Design review of a minibinder against Dyadobacter RteC

The site on the RteC protein from Dyadobacter poses a mixed chemical problem: its helices expose aromatic and aliphatic side chains among lysines, glutamates and histidines. A binder has to cover the greasy surface while compensating any polar groups it takes away from water. All structures here are modeled, so every effect on binding should be read as a prediction, not a measurement.

The target sequence, possibly a single domain of the protein, is: MKSSSFFIEKANEYIAEIDRLTASYIPASSVREKPGHQELSDEISDLKLKIKLLFFEFEHGHLFVEKVTRASPGNGNINQVNDHLLVIFRRYLNLFIEHLQLYRE

The starting binder, 80 residues long, is: SEEEIEEEFERRIRELYRRYREELREVMEEFEERREQSGMSPYSYRFLKTMFRLMMRDEFLAYVEAIREEVRERLRELRQ

Backbone model:
């Protein structure tokens, strides 16, 4: 059975990944030639899956997540949301950590 | 035209909401399956399920807001 410290450490690892992505990608600007809107969207989808599995594994079980490459169906016109999603995911990871710290008490 | 932009907006929101509801249903079913297998405490299970549901809701609302910003920009361009 994995400890609360293990899950807190993983959550902080994902927060660090979010911070690296935030720092390495220019916020949704008008610069068309920036590579990475799709790559950033793929990384965010991977993070969502990692967070889901982290929440699943909290009590029992451990699943390694195979990297999932999601093909955008051509109707995905909302590339400007990526910065918001990183903020949202970071917020919920911090709430998860806060819960685990209270749960240990 | 403004009518065409508004109709496109409504179609995009309906499709986005439909996908969101479908994904939400699938994720909540996965949480229920995990609870049955894991013996997860009722308190932790309810908290984690709720947390992820709220995260998905906030994600959906972020997409809706992005569409609204796009529509506002297109209307501004029509009025220049």
């Amino acid at each position: 059975m994995k400890s609360s410290s293990f899950f807190i450490e993983k959550a902080n690892e994902y927060i660090a990944e979010i911070d690296r992505l935030t720092a390495s990608y220019i916020p949704a600007s008008s610069v068309r030639e920036k590579p990475g809107h799709q790559e950033l969207s793929d990384e965010i989808s991977d993070l969502k899956l990692k967070i889901k599995l982290l929440f699943f594994e909290f009590e029992h079980g451990h699943l390694f997540v195979e990297k999932v490459t999601r093909a955008s169906p051509g109707n995905g016109n909302i590339n400007q949301v990526n910065d918001h999603l990183l903020v949202i995911f970071r917020r919920y990871l911090n709430l998860f950590i806060e819960h685990l710290q209270l749960y240990r008490e | 035209s403004e009518e065409e932009i508004e109709e496109e907006f409504e179609r995009r929101i309906r499709e986005l909401y439909r996908r969101y509801r479908e994904e939400l249903r699938e994720v909540m079913e996965e949480f229920e399956e995990r609870r049955e297998q894991s013996g997860m405490s009722p308190y932790s299970y309810r908290f984690l399920k709720t947390m992820f549901r709220l995260m998905m809701r906030d994600e959906f609302l972020a997409y809706v807001e992005a569409i609204r910003e796009e529509v506002r920009e297109r209307l501004r361009e029509l009025r220049q």

The binder's first helix runs past target Lys48, Lys52, Phe56 and His60, while its second covers target Phe55, Tyr92 and their neighbors. Each round makes substitutions in the best binder so far, called the template.

Round 1 makes Arg12Phe in the first helix, where the arginine only grazes target Asn77. The substitution is predicted to diminish binding. The variant has no reliable bound position, and the faint original contact does not explain the loss.

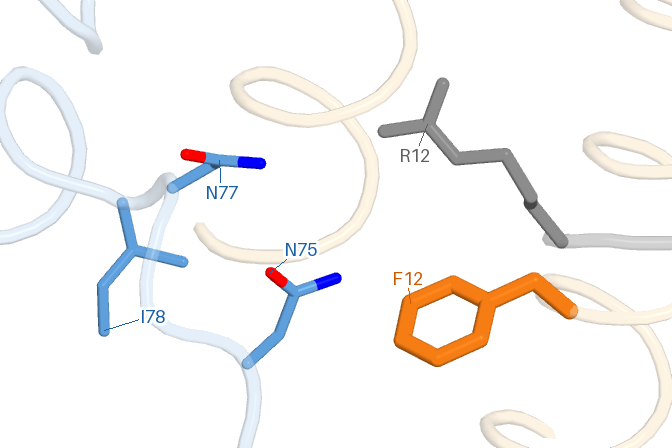
Arg12Phe near target Asn75, Asn77 and Ile78, with the old side chain gray, the new one orange and target residues blue. These views use one predicted model apiece and draw its polar contacts as dashes; the text goes by what most predictions agree on, which may be fewer bonds.

Round 2 combines Arg12His, Phe31Leu and Phe47Gly. Binder Arg12 lies near target Asn77, Phe31 rests on target Phe55 and Phe56, and Phe47 meets target His99. The set is predicted to diminish binding. No dependable complex emerges. Removing two interface rings may cost nonpolar contact, though the three effects cannot be separated.

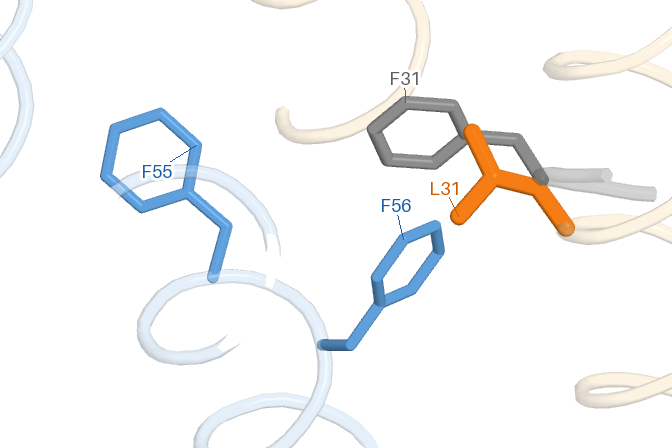
Phe31Leu beside target Phe55 and Phe56.

Round 3 puts Ala62Asp and Tyr63Phe in the second helix. The alanine skims target Val81, His84, Leu85 and Ile88, and the tyrosine lies against target Ile78, Val81 and Leu85. Predicted binding diminishes sharply. The binder's placement becomes uncertain, but a carboxylate beside a largely nonpolar patch is a plausible penalty, as is the missing hydroxyl.

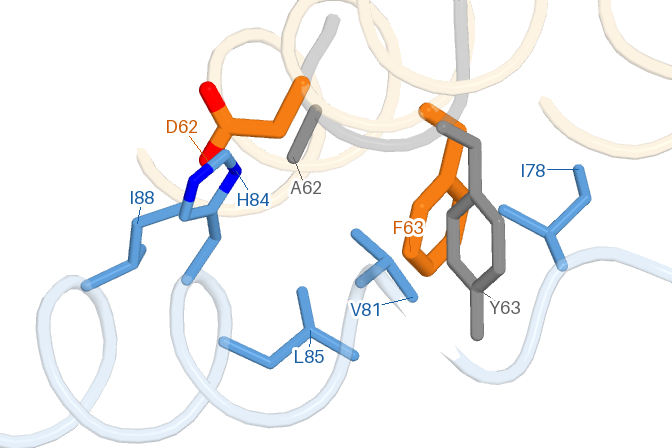
Ala62Asp and Tyr63Phe, overlaid on the earlier design's pose, with target Ile78, Val81, His84, Leu85 and Ile88.

Round 4 tries Val27Asp and Glu30Gln. The valine leans on target Lys52, while the glutamate forms a salt bridge with that lysine and touches target Phe56. Together they are predicted to boost binding greatly, and the variant becomes the template. Binder Asp27 takes over the bridge, binder Glu23 now also reaches target Lys52, and both new residues contact target Phe56. Nearby, binder Phe31 trades target Phe55 for target Glu59. Flanking the lysine with two acids probably helps, although neither substitution is tested alone.

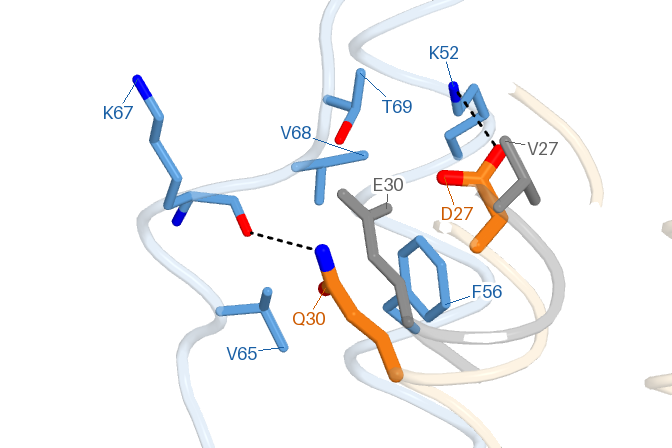
Val27Asp and Glu30Gln with target Lys52, Phe56 and nearby loop residues.

Round 5 introduces Ser44Gln, Tyr45His and Met51Leu. The serine hydrogen-bonds to target His99, the tyrosine contacts target Glu59, and the methionine sits among target Phe55, Tyr92, Leu95 and Phe96. The combination is predicted to diminish binding greatly. The leucine keeps the methionine's partners, but the glutamine only brushes target Glu105 and the histidine finds no lasting contact. Binder Ser38 also loses its hydrogen bond to the backbone of target Glu59, so disrupted polar contacts may be responsible.

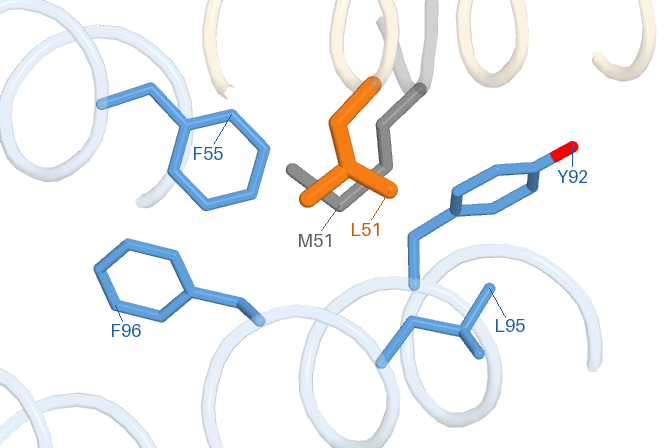
Met51Leu among target Phe55, Tyr92, Leu95 and Phe96.

Round 6 pairs Ser41Pro, at a loop serine that grazes target Glu105, with Met51Leu in the same hydrophobic cluster. This is predicted to diminish binding steeply. The leucine again holds its contacts, while the proline makes no steady one. Binder Ser38, Met40 and Tyr43 lose contacts with target Glu59, Phe58 and His99, respectively, suggesting that proline's restricted backbone reshapes the turn between the helices.

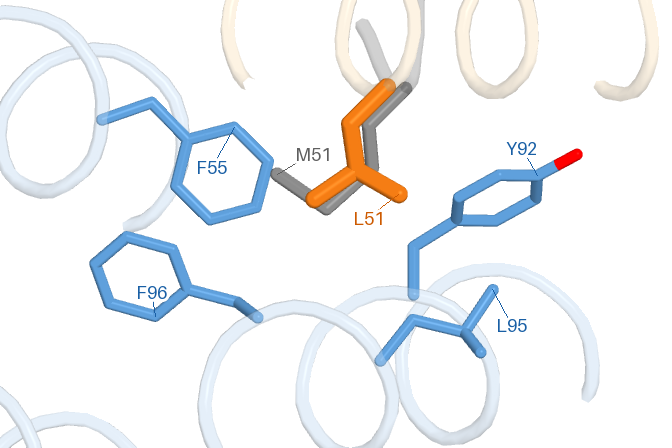
Met51Leu facing target Phe55, Tyr92, Leu95 and Phe96.

Round 7 makes Leu16Trp at a first-helix position with no persistent target contact. Modeled binding diminishes greatly. The indole reaches target Pro73 and Asn75, but binder Gln30 leaves target Phe56 and binder Tyr43 leaves target Tyr103. The bulky ring may gain its local contact by shifting the rest of the binder.

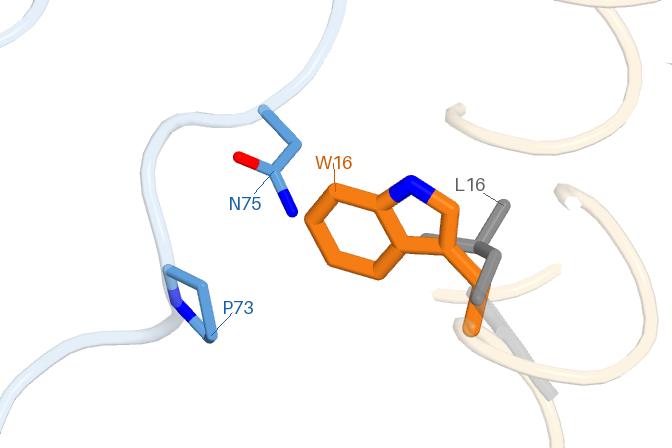
Leu16Trp beside target Pro73 and Asn75.

Round 8 brings together Arg19Glu, Glu23Asp and Leu54Met. The arginine skims target Asn75, the glutamate bridges target Lys48 and Lys52, and the leucine meets target Tyr92 through both packing and a backbone hydrogen bond. The trio is predicted to diminish binding severely. There is no trustworthy pose to inspect, but one possibility is that the shorter acid cannot reach the lysines.

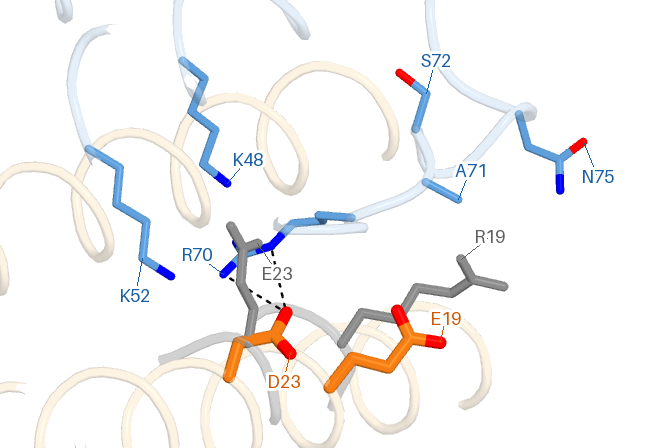
Arg19Glu and Glu23Asp with target Lys48, Lys52 and the loop around Asn75.

Round 9 tests Glu15Gly, Ala62Glu and Glu69Gln. Binder Glu15 has no steady partner, Ala62 lightly touches target Val81, His84 and Ile88, and Glu69 just reaches target Gln80. These changes are predicted to diminish binding greatly. The new glutamate hydrogen-bonds to target His84 and the glutamine to target Gln80, yet binder Phe52 comes off target Phe55. That loss, the cost of desolvating an acid, or a helix loosened by glycine could outweigh the added bonds.

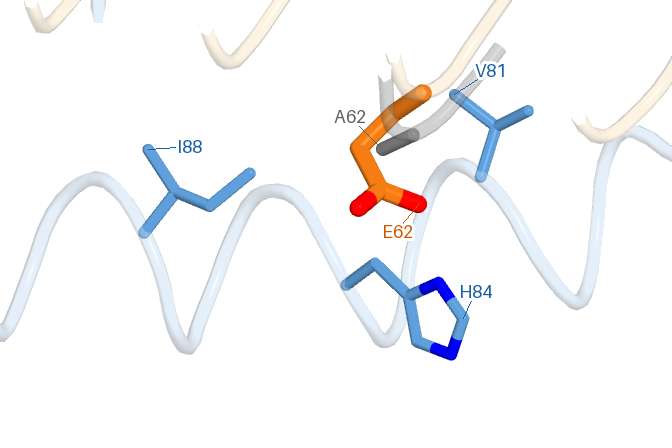
Ala62Glu with target Val81, His84 and Ile88.

Round 10 makes Phe52Val, replacing a ring that lies against target Lys52, Phe55 and Phe56. The substitution is predicted to diminish binding. Valine retains only a glancing contact with target Phe55, and binder Gln30, Phe31 and Ser38 lose contacts too. It is probably too short to span this aromatic surface.

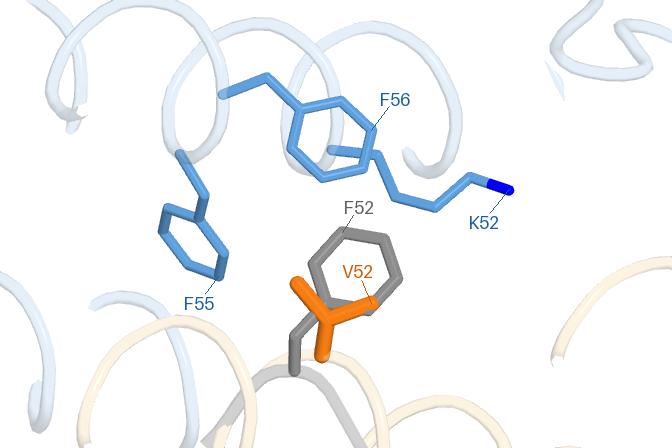
Phe52Val opposite target Lys52, Phe55 and Phe56.

Round 11 combines Arg34Gly, Met51Leu and Leu54Gly. The arginine rests on target His60, the methionine occupies the cluster around target Phe55 and Phe96, and Leu54 contacts target Tyr92 through side chain and backbone. The set is predicted to boost binding, and all three enter the template. Binder Gly34 and Gly54 make backbone hydrogen bonds to target His60 and Tyr92, respectively, and Leu51 keeps the methionine's partners. The two removed side chains appear dispensable, but the source of the gain is unresolved. The result also suggests that the companions of Met51Leu drive the losses in rounds 5 and 6.

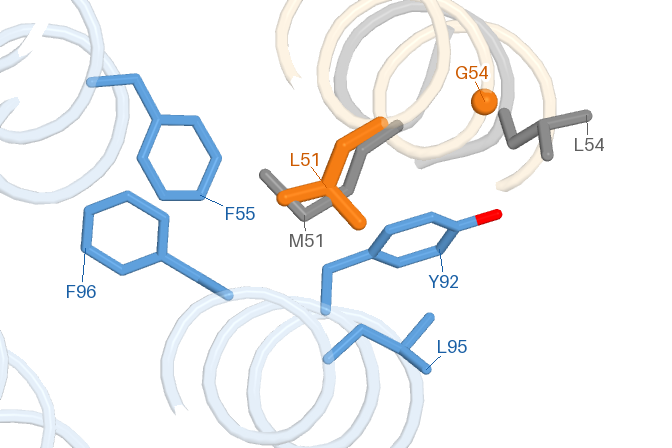
Met51Leu and Leu54Gly with target Phe55, Tyr92, Leu95 and Phe96.

Round 12 tries Asp58Val. The aspartate forms a salt bridge with target Arg91, hydrogen-bonds to target Tyr92, and nestles against that ring and target Ile88. Valine is predicted to diminish binding greatly. The variant cannot be placed with confidence, plausibly because a hydrocarbon side chain supplies neither polar interaction.

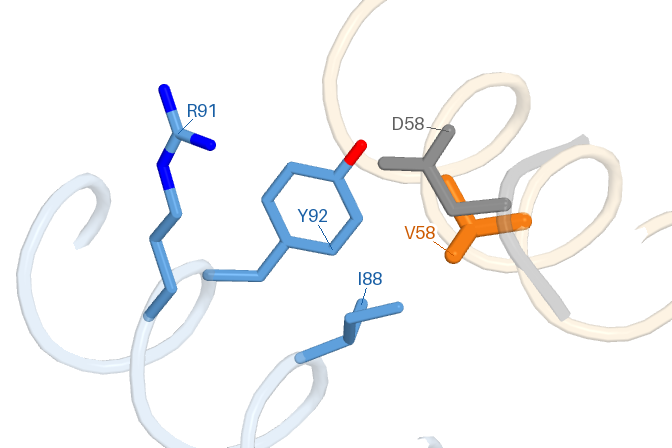
Asp58Val beside target Ile88, Arg91 and Tyr92.

Round 13 makes Glu23Asp, Tyr45Lys and Met55Leu. The glutamate pairs with target Lys48 and Lys52, the tyrosine touches target Glu59, and the methionine extends among target Ile51, Phe55, Phe89 and Tyr92. Predicted binding diminishes sharply. The aspartate loses both bridges, the lysine scarcely meets target Glu59, and the leucine keeps only target Tyr92. Insufficient reach at binder positions 23 and 55 is a likely contributor.

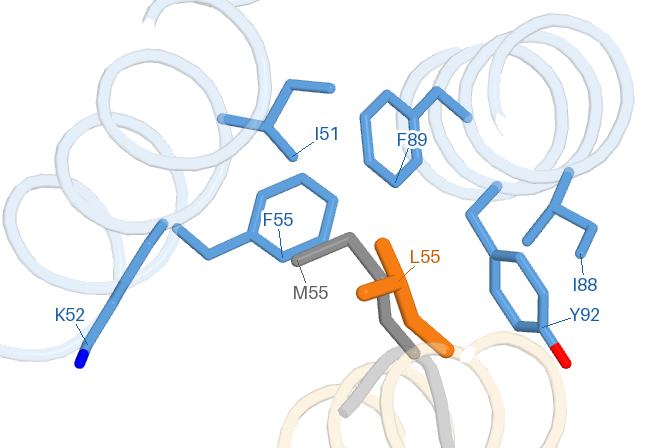
Met55Leu with target Ile51, Phe55, Phe89, Tyr92 and their neighbors.

Round 14 joins Glu23Lys, at the acid bridging target Lys48 and Lys52, with Ala62Gly, at the alanine skimming the patch around target His84. The pair is predicted to diminish binding greatly. The new lysine puts positive charge near target Lys52, and binder Leu48 and Phe52 part from target Phe96 and Phe55, respectively. Repulsion is the likeliest cause, though glycine may also weaken the helix.

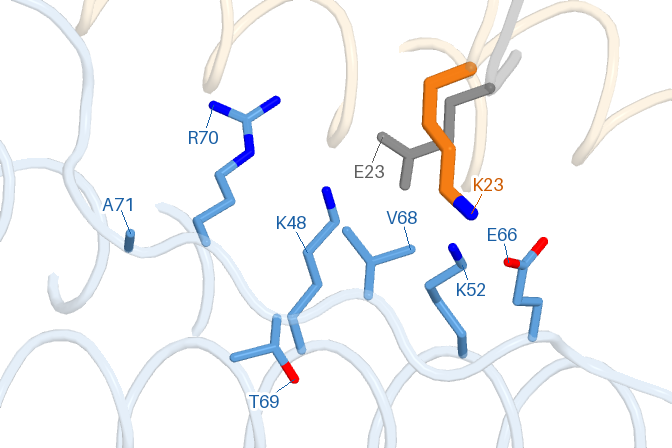
Glu23Lys near target Lys48, Lys52 and the adjoining loop.

Round 15 makes Leu48Ile, where the leucine contacts target Phe55, Phe58, Glu59 and Phe96. This is predicted to boost binding and is carried into the template. Isoleucine keeps the same partners, while neighboring binder Phe47 gains contact with target Phe96. Moving the branch point without changing size may let the cluster fit more closely.

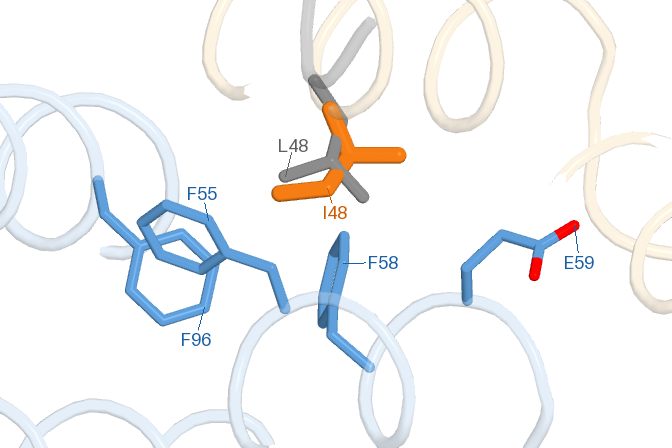
Leu48Ile among target Phe55, Phe58, Glu59 and Phe96.

Round 16 tests Arg12Tyr, at an arginine with no stable target contact in this template. The change is predicted to diminish binding. Tyrosine finds no partner either, and distant binder Arg35 and Ser38 lose hydrogen bonds to target Glu59. Local contacts offer no explanation, so the effect may be indirect.

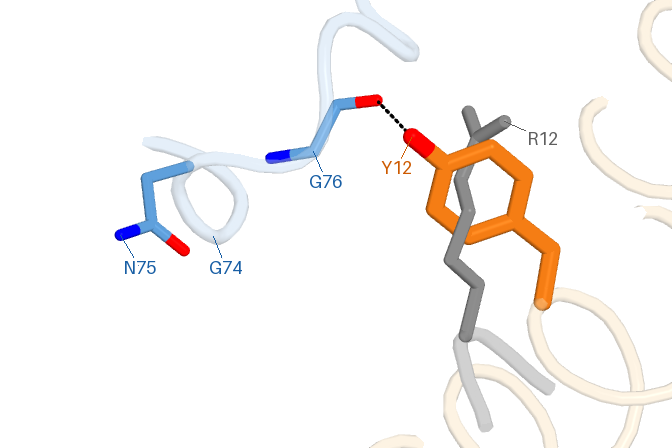
Arg12Tyr near target Gly74, Asn75 and Gly76.

Round 17 takes Tyr45His alone, replacing the ring that rests on target Glu59. Predicted binding is essentially unchanged, and the template keeps tyrosine. Histidine preserves the contact and adds a hydrogen bond to the same glutamate, perhaps merely replacing one with water. This makes Ser44Gln the stronger suspect in round 5, although the templates differ.

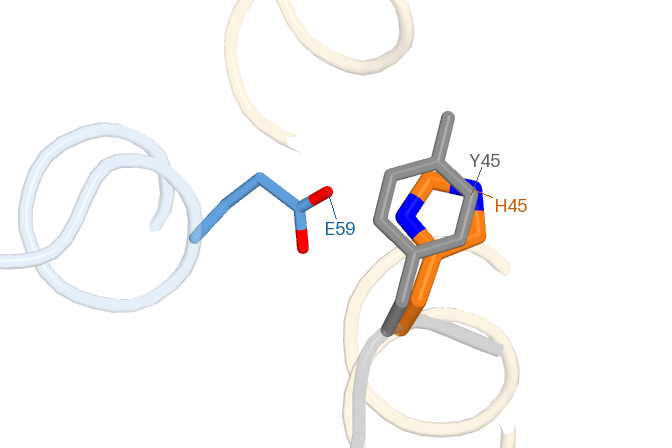
Tyr45His beside target Glu59.

Round 18 makes Glu23Gln, turning the acid that bridges target Lys48 and Lys52 into an amide of similar size. The substitution is predicted to diminish binding. Glutamine only brushes target Lys52, Thr69 and Ala71. Because length is preserved, the loss points to the charge itself.

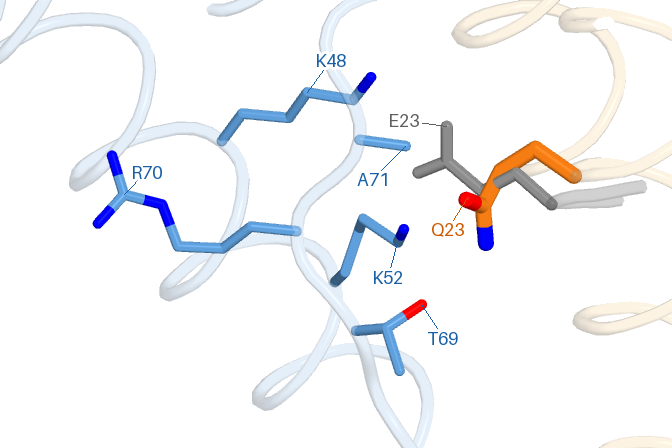
Glu23Gln with target Lys48, Lys52, Thr69, Arg70 and Ala71.

The best design is the template from round 15, carrying Val27Asp, Glu30Gln, Arg34Gly, Leu48Ile, Met51Leu and Leu54Gly. Together these are predicted to boost binding greatly over the start, and the interface is modeled with confidence.

Its sequence is: SEEEIEEEFERRIRELYRRYREELREDMEQFEEGREQSGMSPYSYRFIKTLFRGMMRDEFLAYVEAIREEVRERLRELRQ

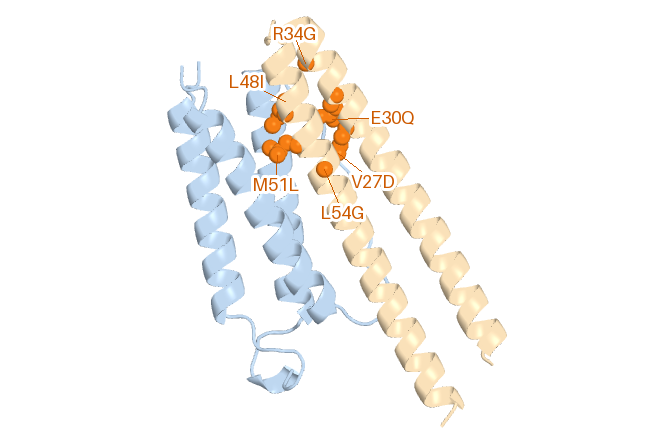
The final complex, with the target pale blue, the binder pale orange and side chains that differ from the start as orange spheres.

The predictions favor a hydrophobic center bordered by well-placed acids. In the center, binder Ile48, Leu51, Phe52 and Met55 surround target Phe55 and extend to target Phe56, Tyr92 and Phe96, flanked by binder Phe31 and Phe47. Single substitutions support isoleucine over leucine at binder position 48 and phenylalanine over valine at 52. Combined ones suggest that 51 accepts leucine or methionine, whereas 55 benefits from methionine's reach.

At the border, the models favor binder Glu23 against target Lys48 and Lys52, binder Asp27 (introduced with Gln30) against target Lys52, and binder Asp58 against target Arg91 and Tyr92. Binder position 23 appears to need both negative charge and length. Glycine is accommodated at 34 and 54, and either tyrosine or histidine serves at 45.

The predictions argue against neutralizing binder Glu23 or Asp58, and against aromatic replacements for Arg12 or tryptophan at 16. With less certainty, since these come only in combinations, they also disfavor proline at 41, glutamine at 44 and acids at 62. An added contact does not by itself bring better predicted binding here, so each is best judged by whether the aromatic packing and salt bridges survive it.